The target is large ribosomal subunit protein bL27.

Target sequence: MKLYGGQAAIAGNIIVRQRGTKFWPGEGVGMGKDHTIFATTDGAVKFHKGLKNRTFISVLPVAEAAE

Starting antibody Fv, with its heavy and light chains each numbered sequentially: VH: QVQLVQSGAEVKKPGASVKVSCKASGYNFLRHLINWMRQAPGQGLEWMGWIFPKIGMTTYADKFQGRVTFTLDTSISTAYMELSRLRSDDTAVYYCASESYLYMRAIIAYWGQGTLVTVSS VL: DVVMTQSPLSLPVTLGQPASISCRSSQFLVMIKGKNKLHWYLQKPGQSPQLLIYLASNRFSGVPDRFSGSGSGTDFTLKISRVEAEDVGVYYCMQNVEPPYTFGQGTKLEIK

Modelled complex:
Amino acid sequence: MKLYGGQAAIAGNIIVRQRGTKFWPGEGVGMGKDHTIFATTDGAVKFHKGLKNRTFISVLPVAEAAE
Amino acid sequence: QVQLVQSGAEVKKPGASVKVSCKASGYNFLRHLINWMRQAPGQGLEWMGWIFPKIGMTTYADKFQGRVTFTLDTSISTAYMELSRLRSDDTAVYYCASESYLYMRAIIAYWGQGTLVTVSS
Amino acid sequence: DVVMTQSPLSLPVTLGQPASISCRSSQFLVMIKGKNKLHWYLQKPGQSPQLLIYLASNRFSGVPDRFSGSGSGTDFTLKISRVEAEDVGVYYCMQNVEPPYTFGQGTKLEIK
Repeated sequence: MKLYGGQAAIAGNIIVRQRGTKFWPGEGVGMGKDHTIFATTDGAVKFHKGLKNRTFISVLPVAEAAE
Repeated sequence: QVQLVQSGAEVKKPGASVKVSCKASGYNFLRHLINWMRQAPGQGLEWMGWIFPKIGMTTYADKFQGRVTFTLDTSISTAYMELSRLRSDDTAVYYCASESYLYMRAIIAYWGQGTLVTVSS
Repeated sequence: DVVMTQSPLSLPVTLGQPASISCRSSQFLVMIKGKNKLHWYLQKPGQSPQLLIYLASNRFSGVPDRFSGSGSGTDFTLKISRVEAEDVGVYYCMQNVEPPYTFGQGTKLEIK
């Protein structure tokens, strides 16, 4: 099962490990030099499309993430 | 009450390194990012990057990648910024700042008093 | 990089009069859910910056209600309804929608 929208995240949780930038950092996340995406705040994980049709990962308050 | 206290002013020669400390109090040090900024004399503010104390992960602005290192001593709630191979145009006041979670978003809210680093030959 | 452009860069104001500072970004500062990631800071003479307005329009704790922020997308405004002597300093807009986080050039407000 993939970690997907509505999944809870705590600040410091690793959301995705990747070799390149298949996923891009959105709100409430950071990206390390190894392209690992991790939560920087508590909330729920949301995958969304953004600029250049890239897939972003954000951590948002639960109510916002459920939309 | 949130407070960030930085180490004192430093004078360095070109090619040297400097390490600025930032001791935090009044909040959960591990849960909030520490950002670093600098301001050359008479100039505007420039973001250098951040460190997340809980996991030690960092983001550096490309301009400083390879010259700057952020570290921590979590036992004393202190963050450090080290800048190497100093040049005269690195002369600036260096600031640490902590983020606060405001209206469900992380925002740079509390700043240290600043540390003047002078690089002169 | 997101370029933040402020105007004016110098703002002499008569005490008690309104002041207005503009900030434009080179790209939209909304990533998701309509939150504009644009913030305003004041750096008083000899001090570190202090947060005034976050997310375009929200006053930070302790900031007087004569300060207000507005705007969305790429165009933002900070207003001071009646300038007081303590408002002297340099005002910066800043975006944290994407790294590197960037500041405007600053607007120096001074009493004429």

All structures and outcomes described here are computed predictions, which no measurement has verified.

## Candidate 1: heavy position 52

The first candidate carries asparagine in place of heavy Phe52, a CDR-H2 residue whose ring rests against target Ala11, Gly12 and Thr40. Under this mutation the predicted affinity moves downward, and the starting design remains the parent. No reliable binding geometry emerges, but a small polar amide is probably a poor substitute for a ring that covers small target residues and their backbone.

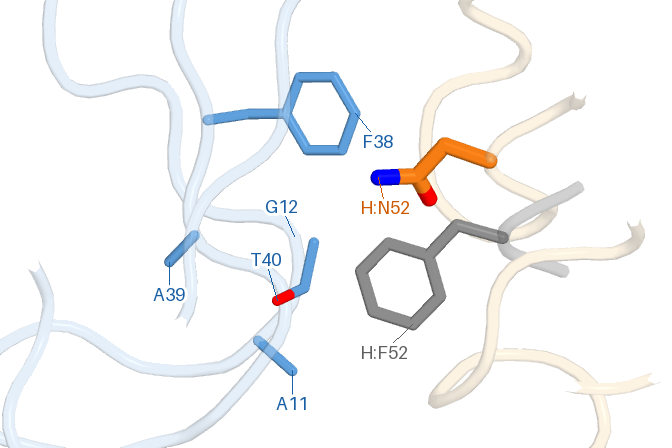
Asparagine (orange) in place of heavy Phe52 (gray), with target residues including Ala11, Gly12 and Thr40 in blue. Each close-up shows one of several predicted models, with close polar atoms joined by dashes; a bond that most other predictions lack is treated as absent in the text.

## Candidate 2: heavy position 101 and light position 28

This candidate combines tryptophan in place of heavy Tyr101 with arginine in place of light Phe28. The tyrosine, in CDR-H3, contacts target Thr41, while the phenylalanine, in CDR-L1, has no consistent partner. The predicted effect on binding is favorable, and the double mutant becomes the parent.

Heavy Trp101 keeps target Thr41 and also reaches Ala11 and Asp42. Light Arg28 makes no lasting contact, and light Lys33 stops resting against target Lys46. The broader surface of the indole is a plausible source of the gain, although neither mutation is tested alone and so neither can be credited.

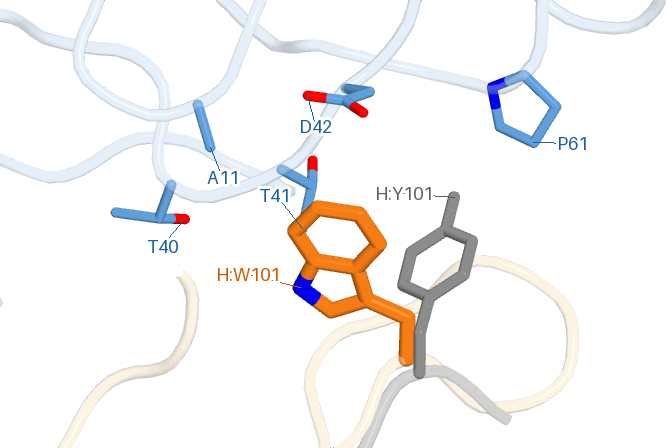
Tryptophan in place of heavy Tyr101, near target Ala11, Thr41 and Asp42.

## Candidate 3: heavy position 101

Here arginine stands in place of heavy Trp101, which touches target Ala11, Thr41 and Asp42. The modelled complex appears about as stable as that of the parent, which keeps its tryptophan.

The arginine lies against target Thr40, hydrogen bonds to it and makes a backbone hydrogen bond with Thr41. Elsewhere, heavy Thr59 gains a hydrogen bond to the backbone of target Met31, while heavy Arg105 loses its salt bridges to target Glu27 and Glu64. These and other exchanges seem to cancel, suggesting that another long side chain with a flat end can serve here.

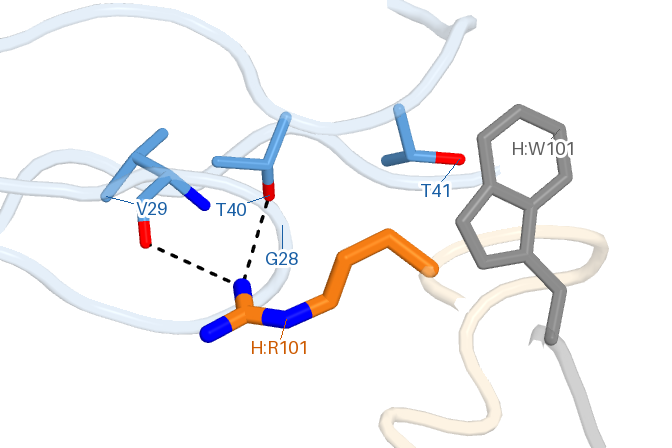
Arginine in place of heavy Trp101, near target Thr40 and Thr41, with the parent superposed on the new pose.

## Candidate 4: heavy position 106

The mutation is leucine in place of heavy Ala106, a CDR-H3 residue that only grazes target Thr41. Relative to the parent, this candidate is expected to bind worse, and alanine is retained. The complex is too uncertain for contacts to be assigned. One possibility is that the loop lies too close to the target to accommodate a branched side chain.

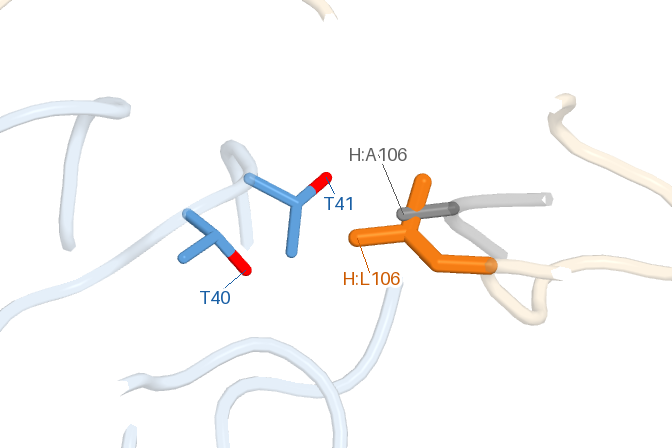
Leucine in place of heavy Ala106, beside target Thr40 and Thr41.

## Candidate 5: heavy positions 52 and 57

CDR-H2 receives serine in place of heavy Phe52 and glutamine in place of heavy Met57. In the parent both residues lean on target Phe38, and the phenylalanine also covers target Ala11 and Gly12. When the pair is introduced, predicted binding declines sharply, and neither mutation is kept.

The binder cannot be placed on the target with confidence. Exchanging two hydrophobic side chains for polar ones probably leaves this nonpolar patch poorly covered, though the share of each is unknown.

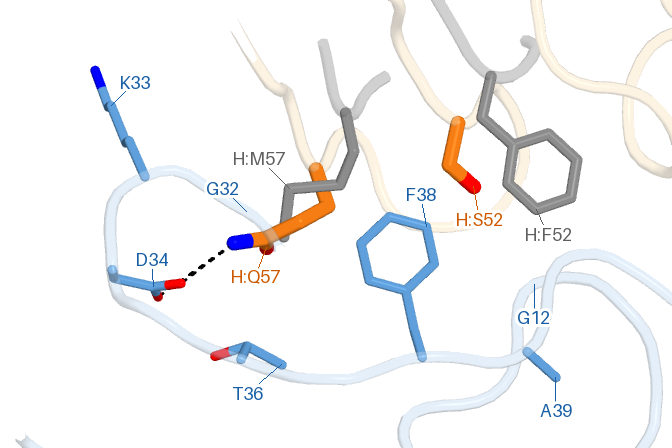
Serine in place of heavy Phe52 and glutamine in place of heavy Met57, near target Gly12, Gly32 and Phe38.

## Candidate 6: light position 33

This candidate has glutamate in place of light Lys33 in CDR-L1. The lysine sits near the like charge of target Lys46, hydrogen bonds to the backbone of target Glu64 and forms a salt bridge with target Glu67. The computed effect on binding is favorable, and the mutation is carried forward.

Light Glu33 gives up the contacts with the target's C-terminal end and forms a salt bridge with target Lys46. The pose also shifts: heavy Lys54, Met57 and Trp101 gain contacts with target Ala11, Gly30 and Gly28, respectively, while heavy Trp50 and Phe52 leave target Phe38, and the latter leaves target Gly12 too. The gain probably comes from replacing a repulsion with a well-placed ion pair, perhaps helped by the repositioning.

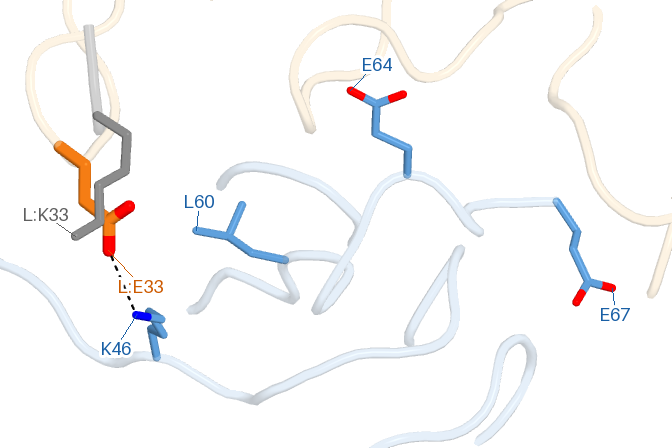
Glutamate in place of light Lys33, with target Lys46, Glu64 and Glu67.

## Candidate 7: heavy position 105

The mutation is glycine in place of heavy Arg105, a CDR-H3 residue that lies against target Glu27. Under this change the predicted affinity moves far downward, so arginine stays. No dependable structure of the complex results. Glycine removes both contact surface and a positive charge beside an acidic target residue, and it may also loosen the loop.

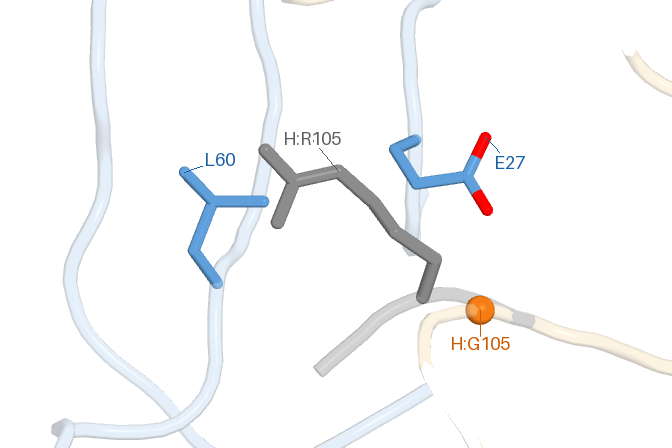
Glycine in place of heavy Arg105, with target Glu27 and Leu60.

## Candidate 8: heavy positions 52 and 101

Histidine in place of heavy Phe52 is paired with leucine in place of heavy Trp101. In the current parent the phenylalanine meets target Ala11 and Thr40, and the tryptophan spans target Glu27, Gly28, Thr41 and Pro61. The prediction for binding is strongly unfavorable, and the parent is unchanged.

The new contacts cannot be resolved. Histidine is more polar than phenylalanine, and leucine offers less surface than tryptophan, so either mutation or both could be responsible.

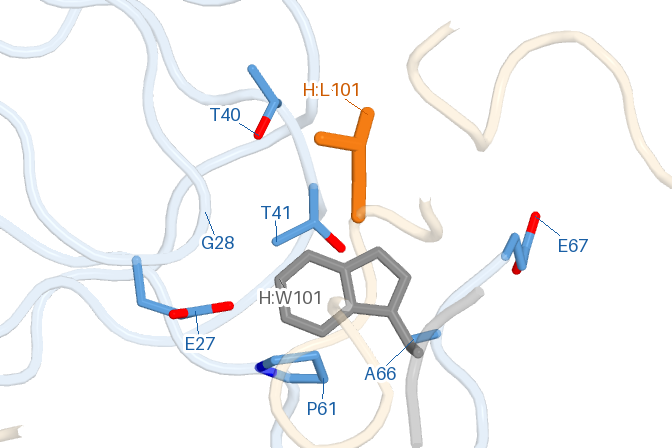
Leucine in place of heavy Trp101, superposed on the parent's pose, near target Glu27, Gly28, Thr41 and Pro61.

## Candidate 9: light position 31

This candidate carries tyrosine in place of light Met31, which sits in CDR-L1 against target Gly26 and Glu27. The modelled complex appears much less stable than that of the parent, and methionine is kept. The binding mode is left undefined. A flexible methionine can plausibly follow the contour of this target loop in a way that a rigid, wider ring cannot.

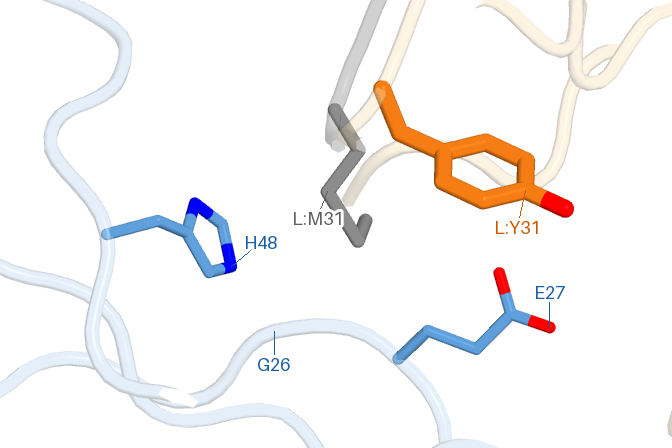
Tyrosine in place of light Met31, with target Gly26, Glu27 and His48.

## Candidate 10: heavy position 101

Glutamine is tested in place of heavy Trp101, whose indole contacts target Glu27, Gly28, Thr41 and Pro61. Relative to the parent, the candidate is predicted to bind worse, and it is set aside.

The glutamine makes only a hydrogen bond to target Thr41. Salt bridges appear from heavy Arg105 to target Glu27 and from light Lys35 to target Glu64, but that between light Glu33 and target Lys46 is lost, as is the backbone hydrogen bond between heavy Ala106 and target Glu27. Since arginine is tolerated in an earlier parent, the shortcoming is more likely limited size and reach than polarity itself.

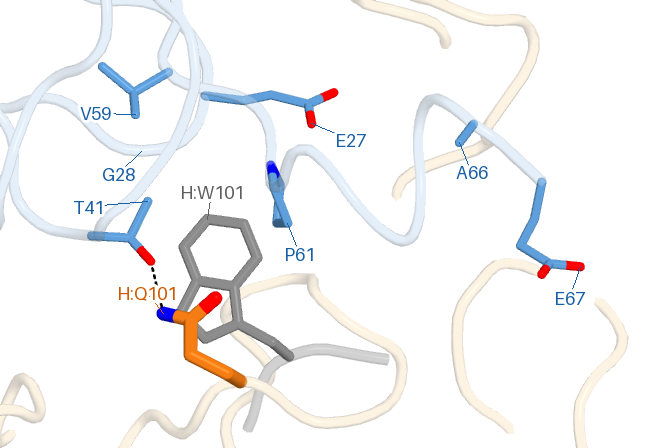
Glutamine in place of heavy Trp101, near target Glu27, Gly28, Thr41 and Pro61.

## Candidate 11: light position 32

The mutation is histidine in place of light Ile32, a CDR-L1 residue nestled among Lys46, His48 and Leu60 on the target's strands. When it is introduced, predicted binding declines steeply, and the parent keeps isoleucine. With no trustworthy pose to inspect, the likely explanation is that a flat, polar ring fits poorly where an aliphatic side chain meets the target's leucine and the hydrocarbon stem of its lysine.

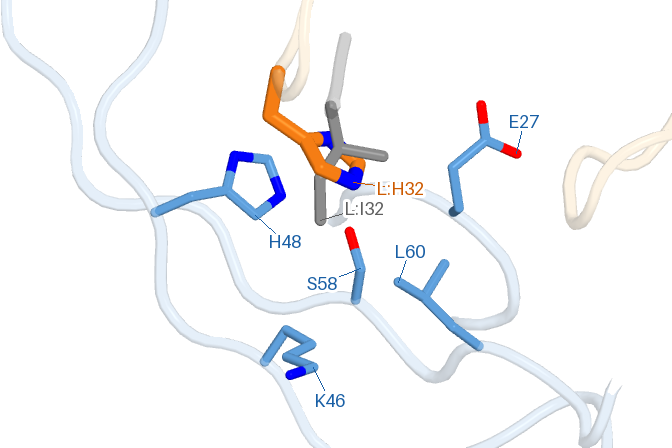
Histidine in place of light Ile32, near target Lys46, His48 and Leu60.

## Candidate 12: heavy position 52

Here arginine stands in place of heavy Phe52, which contacts target Ala11 and Thr40. The computed effect on binding is severely detrimental, and phenylalanine remains. The candidate settles into no clear orientation. Burying a charge against these small, uncharged residues would be costly, and together with the asparagine result this points to a need for a nonpolar side chain.

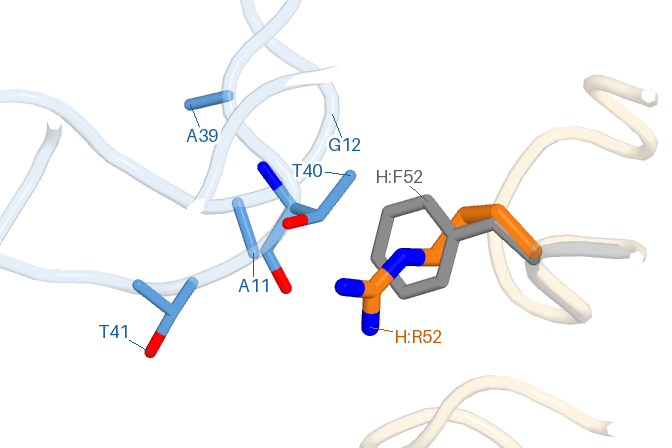
Arginine in place of heavy Phe52, superposed on the parent's pose, near target Ala11, Gly12 and Thr40.

## Candidate 13: heavy position 32

This candidate has asparagine in place of heavy His32, a CDR-H1 residue that hydrogen bonds to the backbone of target Glu67. Under this mutation the modelled affinity moves downward, and histidine is retained. The asparagine finds no regular partner on the target, perhaps because it is shorter. The lost bond may explain the result, although a contact with the very end of a chain is tentative evidence.

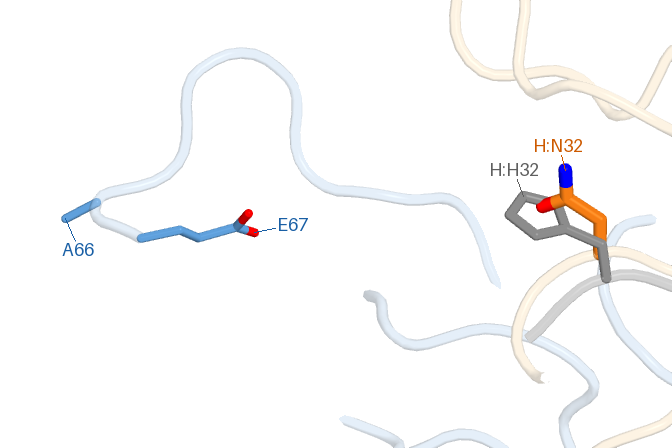
Asparagine in place of heavy His32, with target Ala66 and Glu67.

## Candidate 14: light position 33

Aspartate is evaluated in place of light Glu33, the salt-bridge partner of target Lys46. The prediction for binding is strongly unfavorable, so glutamate stays. The geometry of the complex is unresolved, but aspartate has the same charge and is one methylene shorter. Negative charge alone therefore seems insufficient, and the carboxylate may need the length of glutamate to reach the lysine.

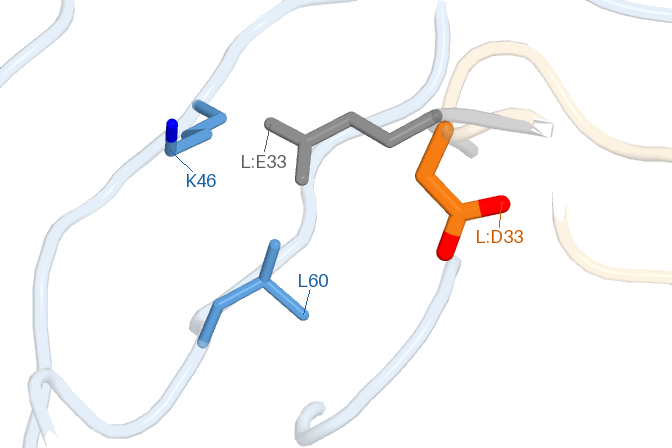
Aspartate in place of light Glu33, superposed on the parent's pose, with target Lys46 and Leu60.

## Candidate 15: heavy position 104

The mutation is glycine in place of heavy Met104, a CDR-H3 residue that brushes target Leu60, Pro61 and Val62. The modelled complex appears more stable than that of the parent, and the mutation is adopted. The glycine remains in marginal contact with target Leu60 and Pro61, so the contacts do not explain the gain. Reduced crowding or greater backbone freedom may let the loop sit more comfortably.

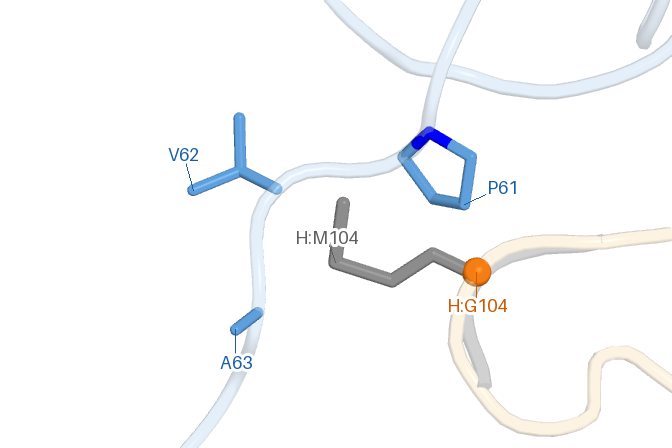
Glycine in place of heavy Met104, with target Pro61, Val62 and Ala63.

## The resulting design and the target's preferences

Candidate 15 is the best design of the series, with the sequence: VH: QVQLVQSGAEVKKPGASVKVSCKASGYNFLRHLINWMRQAPGQGLEWMGWIFPKIGMTTYADKFQGRVTFTLDTSISTAYMELSRLRSDDTAVYYCASESWLYGRAIIAYWGQGTLVTVSS VL: DVVMTQSPLSLPVTLGQPASISCRSSQRLVMIEGKNKLHWYLQKPGQSPQLLIYLASNRFSGVPDRFSGSGSGTDFTLKISRVEAEDVGVYYCMQNVEPPYTFGQGTKLEIK

It carries tryptophan in place of heavy Tyr101, glycine in place of heavy Met104, arginine in place of light Phe28 and glutamate in place of light Lys33. It is predicted to bind far better than the starting design, and its interface is modelled with moderate confidence.

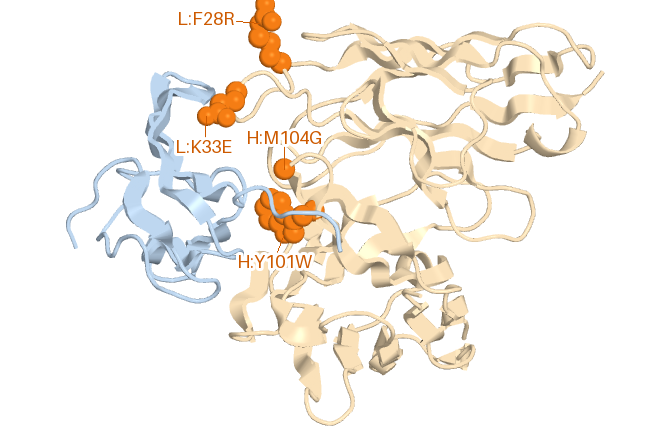
The whole final complex, with the target in pale blue, the binder in pale orange and the side chains that differ from the start as orange spheres.

In the heavy chain, the predictions favor a nonpolar ring at position 52, over target Ala11 and Thr40, with heavy Ile55 and Met57 covering target Phe38 nearby. At heavy position 101 they favor a large side chain: tryptophan spans target Glu27, Gly28, Thr41 and Pro61, and arginine does about as well in the one parent where it is tried. They also favor heavy Arg105 against target Glu27, flanked by the small residues Gly104 and Ala106, and histidine over asparagine at heavy position 32.

In the light chain, the predictions favor flexible or aliphatic hydrophobic residues in CDR-L1. Light Met31 meets target Gly26, Glu27, His48 and Phe56 in the final design, and light Ile32 meets target Lys46, His48 and Leu60. Beside them, glutamate at light position 33 pairs with target Lys46.

On the same computed evidence, the choices to avoid in the heavy chain are polar or charged residues at position 52, glutamine at 101, loss of the side chain at 105 and added bulk at 106. In the light chain, they are polar rings at positions 31 and 32, and either a positive charge or a shorter acid at position 33.